# Mutating a minibinder against a periplasmic heavy metal sensor

The target was a periplasmic heavy metal sensor from a Deltaproteobacteria bacterium.

Target sequence: MKAMKVLMVAILAGGMLSSPLLAQPPKEKRVRERIQMLRMWKLTEELDLTEKEAAELFPIFGKYEKKRAKLHHQRRRLLEKLRGLTQKGAPPERVNEVIRKLEANSRELSRMREEEWEEVKRVLTPDQQARYILFHERFARDMWRMIQKKRKKGKEWR

Starting binder: DDDDDDDKFMKAITKFFIIVIAIRRGIKKAEEQGVDPKIIKELKKELKKFILRQLDKILRKYGDDD

A model of the two together, with the target as the first chain:
């Protein structure tokens, strides 16, 4: 987890020809912002978005990214707590309490994904909706390829 | 505090990509009107450079200070 986060951010920063001040290790928020910017760039191309569609769609992305960021922060705290409990050999009751909170967190993340999709559907044509779905099926793999490509070529974006 | 920075980030990135879309549409229209393919290639190259520069500026302004 830690090595992958550092690698992803270093590649993105290197691709932007950053100054020495950008060589510092970034926080998780900055990684999510870079991923969001890349997602928006690729969706603009993949969906052939009009100016009007982007103006309607991108605020939806921002709204739900903000909601998800809060849930991911909570999840990160719960995972750290769980890790601490397992290292100490804590009683099952304490472990189960954290697990239940993680389950509730997962359900809320799923609900946010469903709500975002419903709002996105209202902006896009059925053809764009299909391309949107297929894009997100591939997005994690495309990010992985981009990371590998930048390691070979240095610091440039495609 | 963090909400204000997130809102400013999203506004900046949204405004930026609206401009990018407008530029891409202009290049597409020029291509349809028969502008020299070499000129079209250079315009697309310059747009990519512009995108990379602007994304870096937005991230530096609104990104983490660490």
């Amino acid at each position: 987890m830690k090595a992958m986060k550092v690698l992803m951010v270093a590649i993105l920063a290197g691709g932007m020809l950053s100054s020495p001040l950008l060589a510092q290790p970034p926080k998780e928020k900055r990684v999510r912002e870079r991923i969001q910017m890349l997602r928006m760039w690729k969706l603009t191309e993949e969906l052939d978005l009009t100016e009007k569609e982007a103006a309607e769609l991108f605020p939806i992305f921002g709204k739900y990214e903000k909601k998800r960021a809060k849930l991911h922060h909570q999840r990160r705290r719960l995972l750290e707590k769980l890790r601490g409990l397992t290292q100490k050999g804590a009683p099952p009751e304490r472990v189960n309490e954290v697990i239940r909170k993680l389950e509730a967190n997962s359900r809320e993340l799923s609900r946010m994904r469903e709500e975002e999709w419903e709002e996105v559907k209202r902006v896009l044509t059925p053809d764009q909706q299909a391309r949107y779905i297929l894009f997100h099926e591939r997005f994690a793999r495309d990010m992985w390829r981009m990371i590998q490509k930048k390691r070979k070529k240095g610091k440039e974006w495609r | 505090d963090d909400d204000d920075d997130d809102d400013k980030f999203m506004k900046a990135i949204t405004k930026f990509f609206i401009i990018v879309i407008a530029i891409r549409r202009g290049i597409k229209k020029a291509e349809e009107q028969g502008v020299d393919p070499k000129i079209i290639k250079e315009l697309k190259k310059e747009l990519k450079k512009f995108i990379l520069r602007q994304l870096d500026k937005i991230l530096r302004k609104y990104g983490d200070d660490d």

All structures and binding effects here are model predictions, and experiments might show something different.

## 1. M10Y

M10Y, in the binder's first helix, left predicted binding unchanged. The methionine had rested against target M40 and G62, and tyrosine kept both while reaching Q36 and E65. However, the binder moved, and its R24 lost touch with target E45, so gains and losses may have cancelled. The starting design remained the parent, the best design so far and the base for the next mutant.

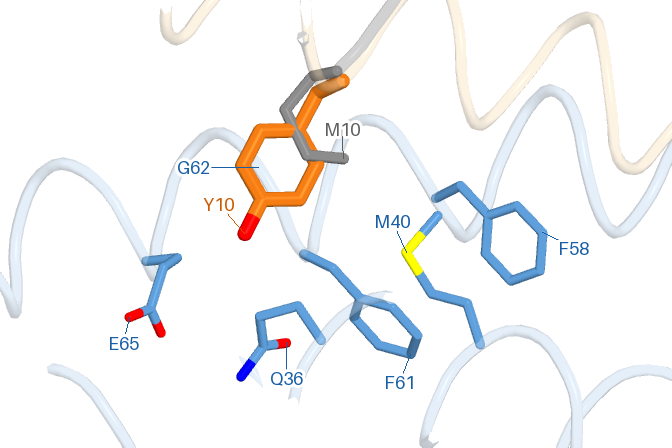
M10Y near target Q36, M40, G62 and E65, with the old side chain in gray, the new one in orange and target residues in blue. Only one of the repeated predictions is pictured each time, with dashes for its possible hydrogen bonds; the text follows the consensus of the predictions, so the two can differ.

## 2. L52E and G63K

With L52E and G63K, predicted affinity was lower, and both mutations were dropped. Binder L52, in the second helix, had leaned on target W41, while G63, in the tail, only grazed target E33. The mutant could not be placed reliably. A charged glutamate is plausibly a poor substitute for leucine against a tryptophan ring, but the two mutations were not tested separately.

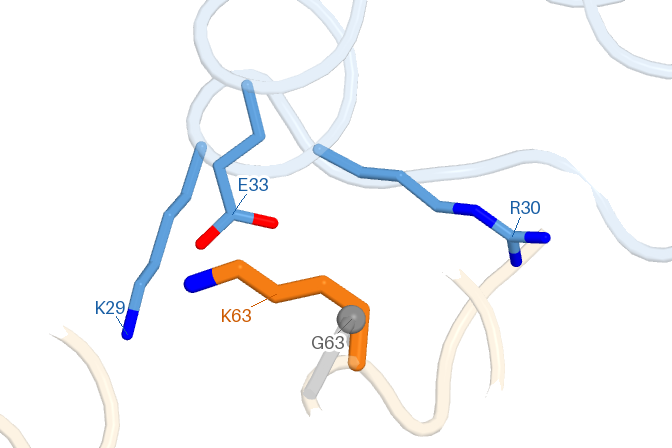
G63K overlaid on the parent's pose, near target K29, R30 and E33.

## 3. D66P

D66P made no appreciable difference to predicted binding, so the parent stayed. Neither aspartate nor proline at the binder's last position held a lasting contact with the target. Although the binder settled somewhat differently, this end of the tail seemed to contribute little.

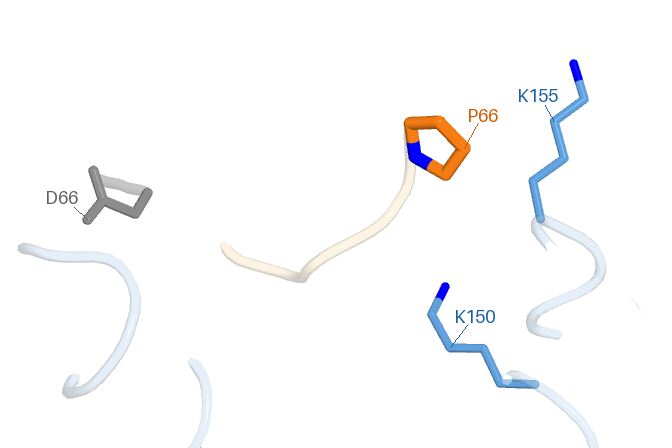
D66P near target K150 and K155, with the old binder overlaid on the new pose.

## 4. R24D

The R24D mutant was expected to be a much weaker binder and was discarded. The arginine, in the first helix, had lain against target E45, whereas the aspartate version had no dependable placement. Aspartate is short and negative, so it probably gave up the arginine's reach while bringing a repelling charge toward the glutamate.

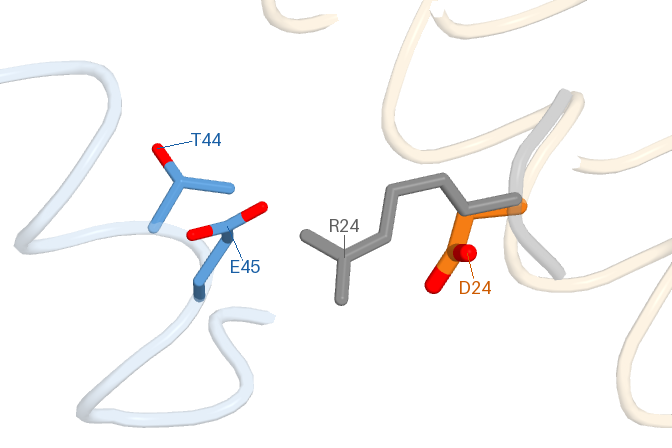
R24D beside target T44 and E45.

## 5. D5H and I13T

Together, D5H and I13T improved predicted binding, and this mutant became the parent. Binder position 5 only brushed target K29, before and after. Further along the first helix, I13 had touched target M37 and M40, while threonine kept only M40. The binder also shifted, bringing its F17 against target T44. A smaller residue at 13 may have let the helix settle more closely, though neither mutation can be credited alone.

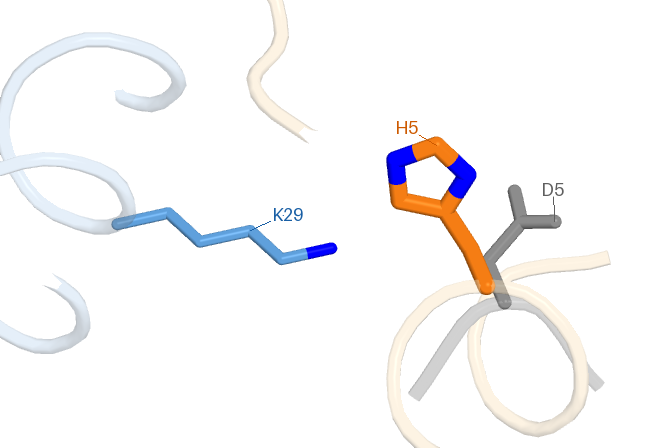
D5H beside target K29.

## 6. D65N

Predicted affinity held level with D65N, which was not kept. The aspartate in the binder's tail had no stable partner, and asparagine only skimmed target R34 as the binder repositioned. Removing a charge at such a peripheral site apparently mattered little.

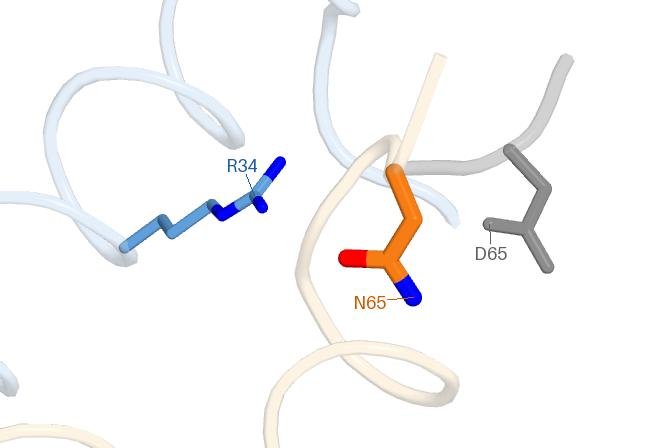
D65N near target R34, with the old binder overlaid on the new pose.

## 7. I21Y and K28E

Combining I21Y with K28E sharply reduced predicted binding, and the parent was retained. In the first helix, I21 had nestled among target T44, L49, T50 and E51, and K28 had formed a salt bridge with target D48. No trustworthy arrangement emerged for the mutant. Tyrosine may have been too large for the niche, and glutamate would turn an attraction into a repulsion. Either could have caused the loss.

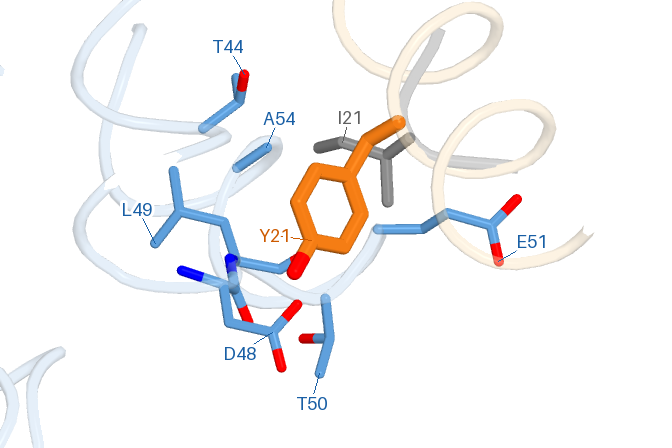
I21Y overlaid on the parent's pose, among target T44, L49, T50 and E51.

## 8. F9H

F9H underperformed the parent in silico and was set aside. The phenylalanine, early in the first helix, had covered target E33 and M37. Histidine kept these and added target L21, but the binder moved and its F17 lost target T44. The more polar ring was probably a poorer partner for methionine, despite having more neighbours.

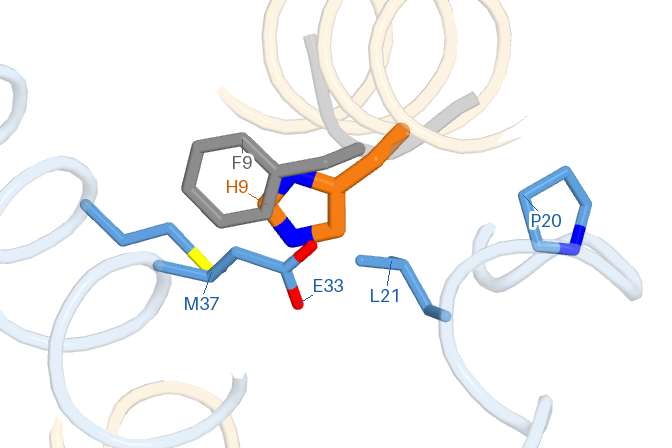
F9H near target L21, E33 and M37, with the old binder overlaid on the new pose.

## 9. I21L and A22L

Predicted affinity was far lower for I21L with A22L, so neither went forward. Binder I21 had filled the niche between target T44 and E51, while A22 had only a glancing contact with E51. The mutant's position on the target was uncertain. Leucine is as hydrophobic as isoleucine but branches further from the backbone, so shape may have mattered at 21. Extra bulk at 22 could equally have been responsible.

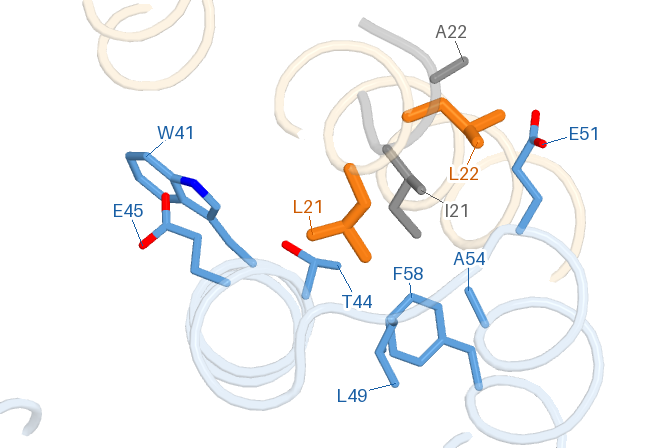
I21L and A22L overlaid on the parent's pose, near target T44, L49, E51 and A54.

## 10. I18V

I18V performed on a par with the parent in silico and did not replace it. Both isoleucine and valine at this first-helix position sat against target E51 and A55. Valine has the same branching with one carbon fewer, and that carbon appeared dispensable.

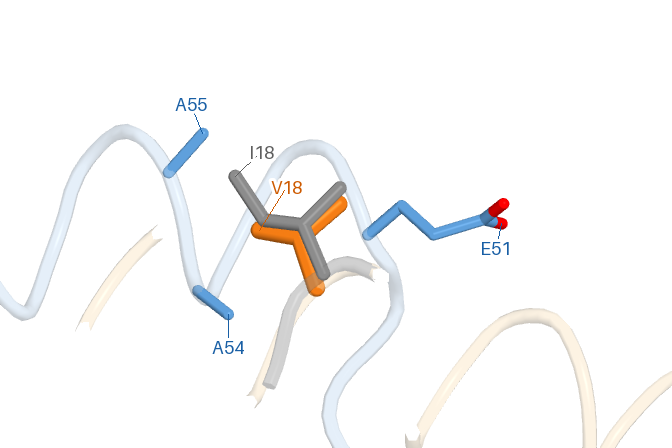
I18V near target E51, A54 and A55, with the old binder overlaid on the new pose.

## 11. K48D

K48D raised predicted affinity and was carried forward in the new parent. The lysine, in the second helix, had made no persistent contact, whereas aspartate lay against target W41. As the binder shifted, its R24 gained a hydrogen bond to target T44, its D6 met target K66, and its L59 reached target R30.

The aspartate also sat near the like charge of target E45, so simple charge matching did not explain the result. The benefit may have come from the reseating of both helices.

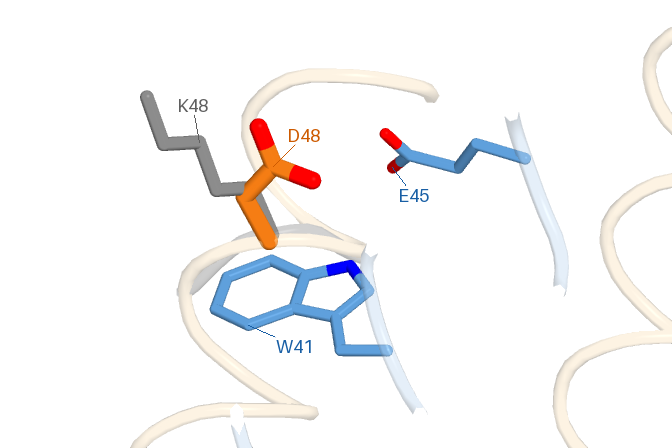
K48D beside target W41 and E45.

## 12. F17Y and D48L

The mutant carrying F17Y and D48L was expected to be a far weaker binder and was rejected. Binder F17, midway along the first helix, had sat among target M40, W41, T44 and F58. Tyrosine lost T44 but made a hydrogen bond to the backbone of target M37. Leucine at 48 no longer held target W41, binder L52 also left W41, and binder L59 lost target R30 and E33. The second helix seemed to have loosened, at a cost the new hydrogen bond could not repay, though which mutation caused this was unclear.

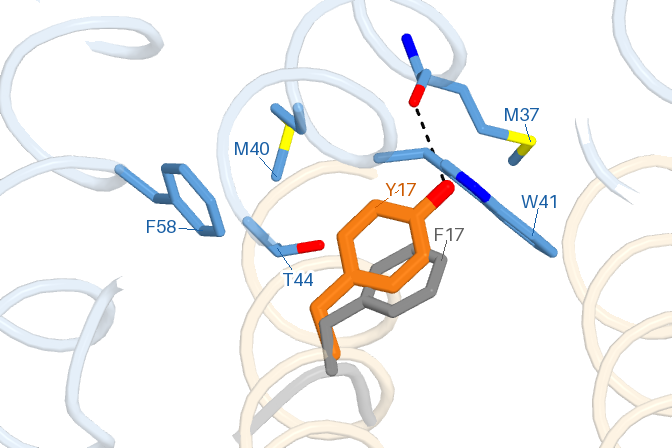
F17Y among target M37, M40, W41, T44 and F58.

## 13. T13Y and D65E

T13Y paired with D65E greatly reduced predicted binding, leaving the parent in place. Binder T13 had rested on target M40, while D65 in the tail had only brushed target R30. The mutant yielded no credible bound structure. Crowding by tyrosine seemed the likelier cause, since isoleucine and threonine had both fitted at 13 and the change at 65 was conservative, but this was not isolated.

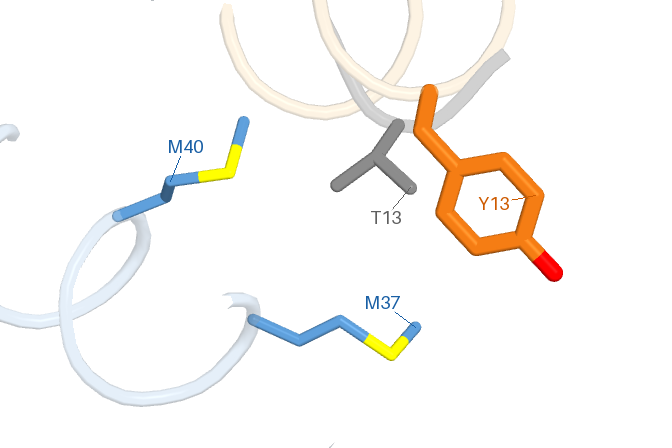
T13Y overlaid on the parent's pose, near target M37 and M40.

## 14. D6E and R24G

With D6E and R24G, the binder underperformed in silico, and the pair was dropped. Glutamate at binder position 6 stayed against target K66 and moved clear of the like-charged E33, but lost the salt bridge to K29. Glycine at 24 gave up the arginine's hydrogen bonds to the side chain and backbone of target T44, along with its contact with E45. Binder F17 lost T44 too. The result fitted the earlier R24D mutant in suggesting a role for arginine, although D6E may have contributed.

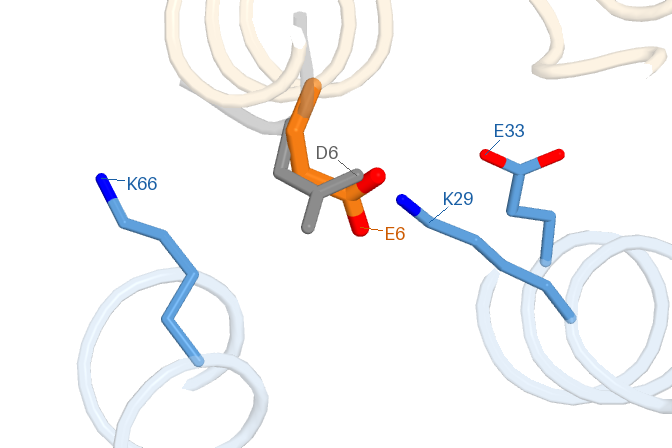
D6E near target K29, E33 and K66.

## 15. L52A and L59Y

Predicted affinity fell steeply with L52A and L59Y, both in the second helix, and neither was kept. Alanine lost the leucine's hold on target W41. Tyrosine at 59 kept target R30 and R34 but traded E33 for M37. Although binder L55 gained W41, binder D48 lost it, and binder F17 and R24 lost their respective contact and hydrogen bond with target T44. Uncovering the tryptophan may have unsettled its surroundings, but the bulky tyrosine could also have displaced the helix.

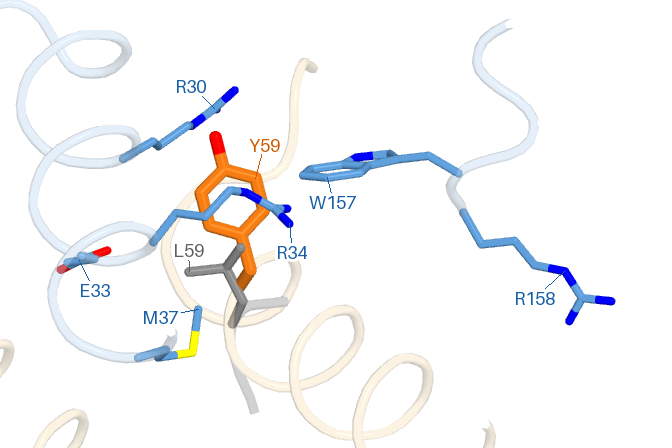
L59Y near target R30, E33, R34 and M37.

## 16. M10Y

Tried again on the current parent, M10Y lowered predicted affinity and was not adopted. Tyrosine retained the methionine's contacts with target M40 and G62 and added Q36, F61 and E65. These contacts did not explain the decline. The same mutation had been neutral in the starting design, so its effect apparently depended on the rest of the binder.

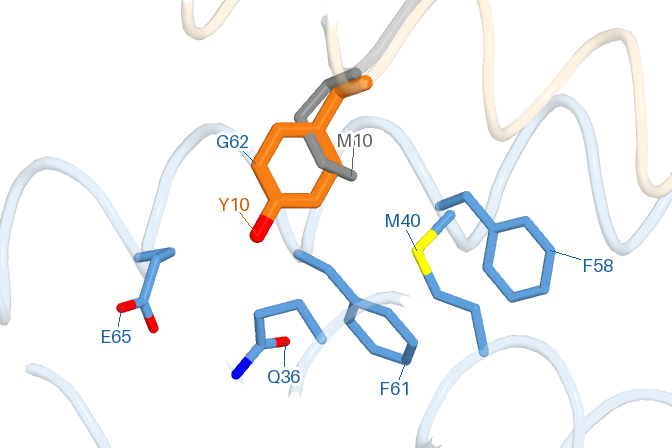
M10Y near target Q36, M40, F61, G62 and E65.

## 17. I21T

Predicted binding was reduced by I21T, so isoleucine stayed. Threonine kept target L49 and gained A54, but lost T44, T50 and E51. Contacts changed along the first helix: binder D7, T14 and F17 gained target K66, P59 and M37 respectively, while D6 left K66 and both M10 and T13 left target M40. The smaller, more polar threonine probably filled the niche poorly. Together with the tyrosine and leucine mutants, this suggested that isoleucine's size and shape both mattered.

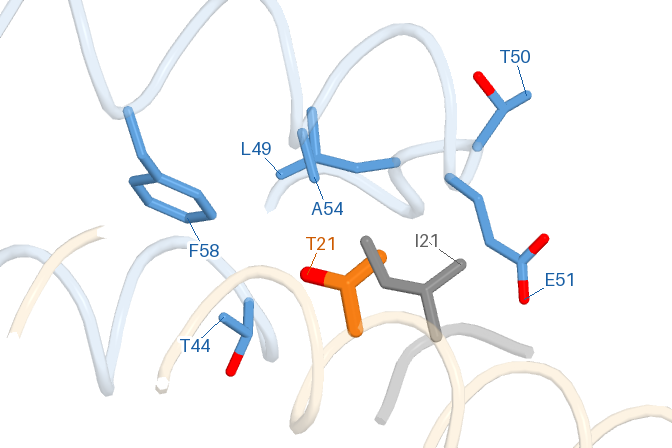
I21T among target T44, L49, T50, E51 and A54.

## 18. L55F

L55F was expected to be a weaker binder than the parent, which was retained. The leucine, in the second helix, had touched target M37, while phenylalanine also reached L38 and W41. The wider contact did not account for the loss, though the rigid ring may have fitted awkwardly between the helices of binder and target.

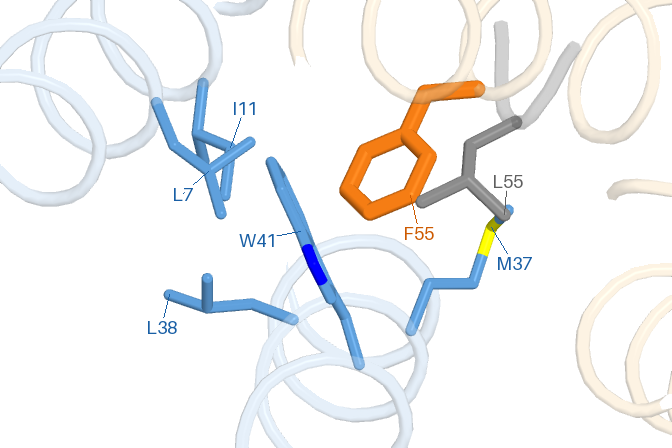
L55F near target M37, L38 and W41, with the old binder overlaid on the new pose.

## 19. L59Q

The L59Q mutant outperformed the parent in silico and replaced it. Leucine, late in the second helix, had lain against target R30, E33 and R34, a charged patch to which its side chain could offer no hydrogen bonds. Glutamine hydrogen-bonded to the backbone of R30 and to E33 and R34, while resting against R34 and M37. Binder T13 also gained target M37. Glutamine's amide can both donate and accept hydrogen bonds, which probably suited this mixture of charges.

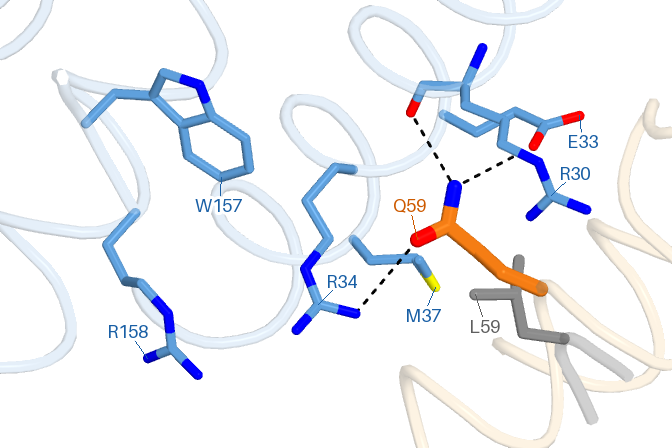
L59Q among target R30, E33, R34 and M37.

## The resulting design

The best design overall carried D5H, I13T, K48D and L59Q. Its predicted binding was far better than that of the starting binder, and its interface was modelled with confidence.

Final binder: DDDDHDDKFMKATTKFFIIVIAIRRGIKKAEEQGVDPKIIKELKKELDKFILRQLDKIQRKYGDDD

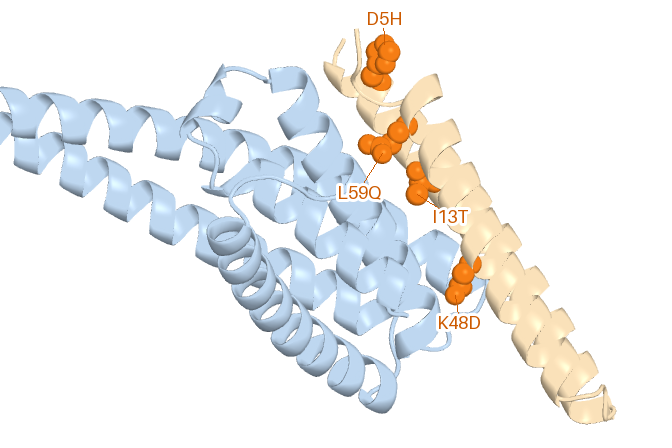
The final complex, with the target in pale blue, the binder in pale orange and side chains that differ from the start as orange spheres.

## What this target wants from a binder

The predictions favored a well-fitted, largely hydrophobic face against target M37, M40, W41, T44 and F58. In the binder's first helix, that meant phenylalanine at 9 and 17, methionine at 10, a modest side chain such as threonine at 13, and isoleucine at 21 beside target L49. Position 18 accepted isoleucine or valine. In the second helix, I51 and L52 covered target W41, and leucine was preferred over phenylalanine at 55.

Around this core, the predictions favored polar residues: arginine at binder position 24 for target T44 and E45, glutamine at 59 for target R30, E33 and R34, and aspartate at 48 beside target W41, despite the nearby E45. Binder D6, D7, R25 and D56 formed salt bridges with target K29, K66, E51 and R34 respectively, though none was tested alone. Single mutations at binder positions 65 and 66 mattered little.

The changes to avoid, according to the predictions, were replacing I21 or R24, putting a more polar ring at 9, and adding aromatic bulk at 10 or 55. Tyrosine at 13, 17 or 59 and the loss of L52 were also suspect, but appeared only in double mutants. Touching more target residues did not reliably improve predicted binding, and matching each side chain's shape and polarity to its surroundings appeared to count for more.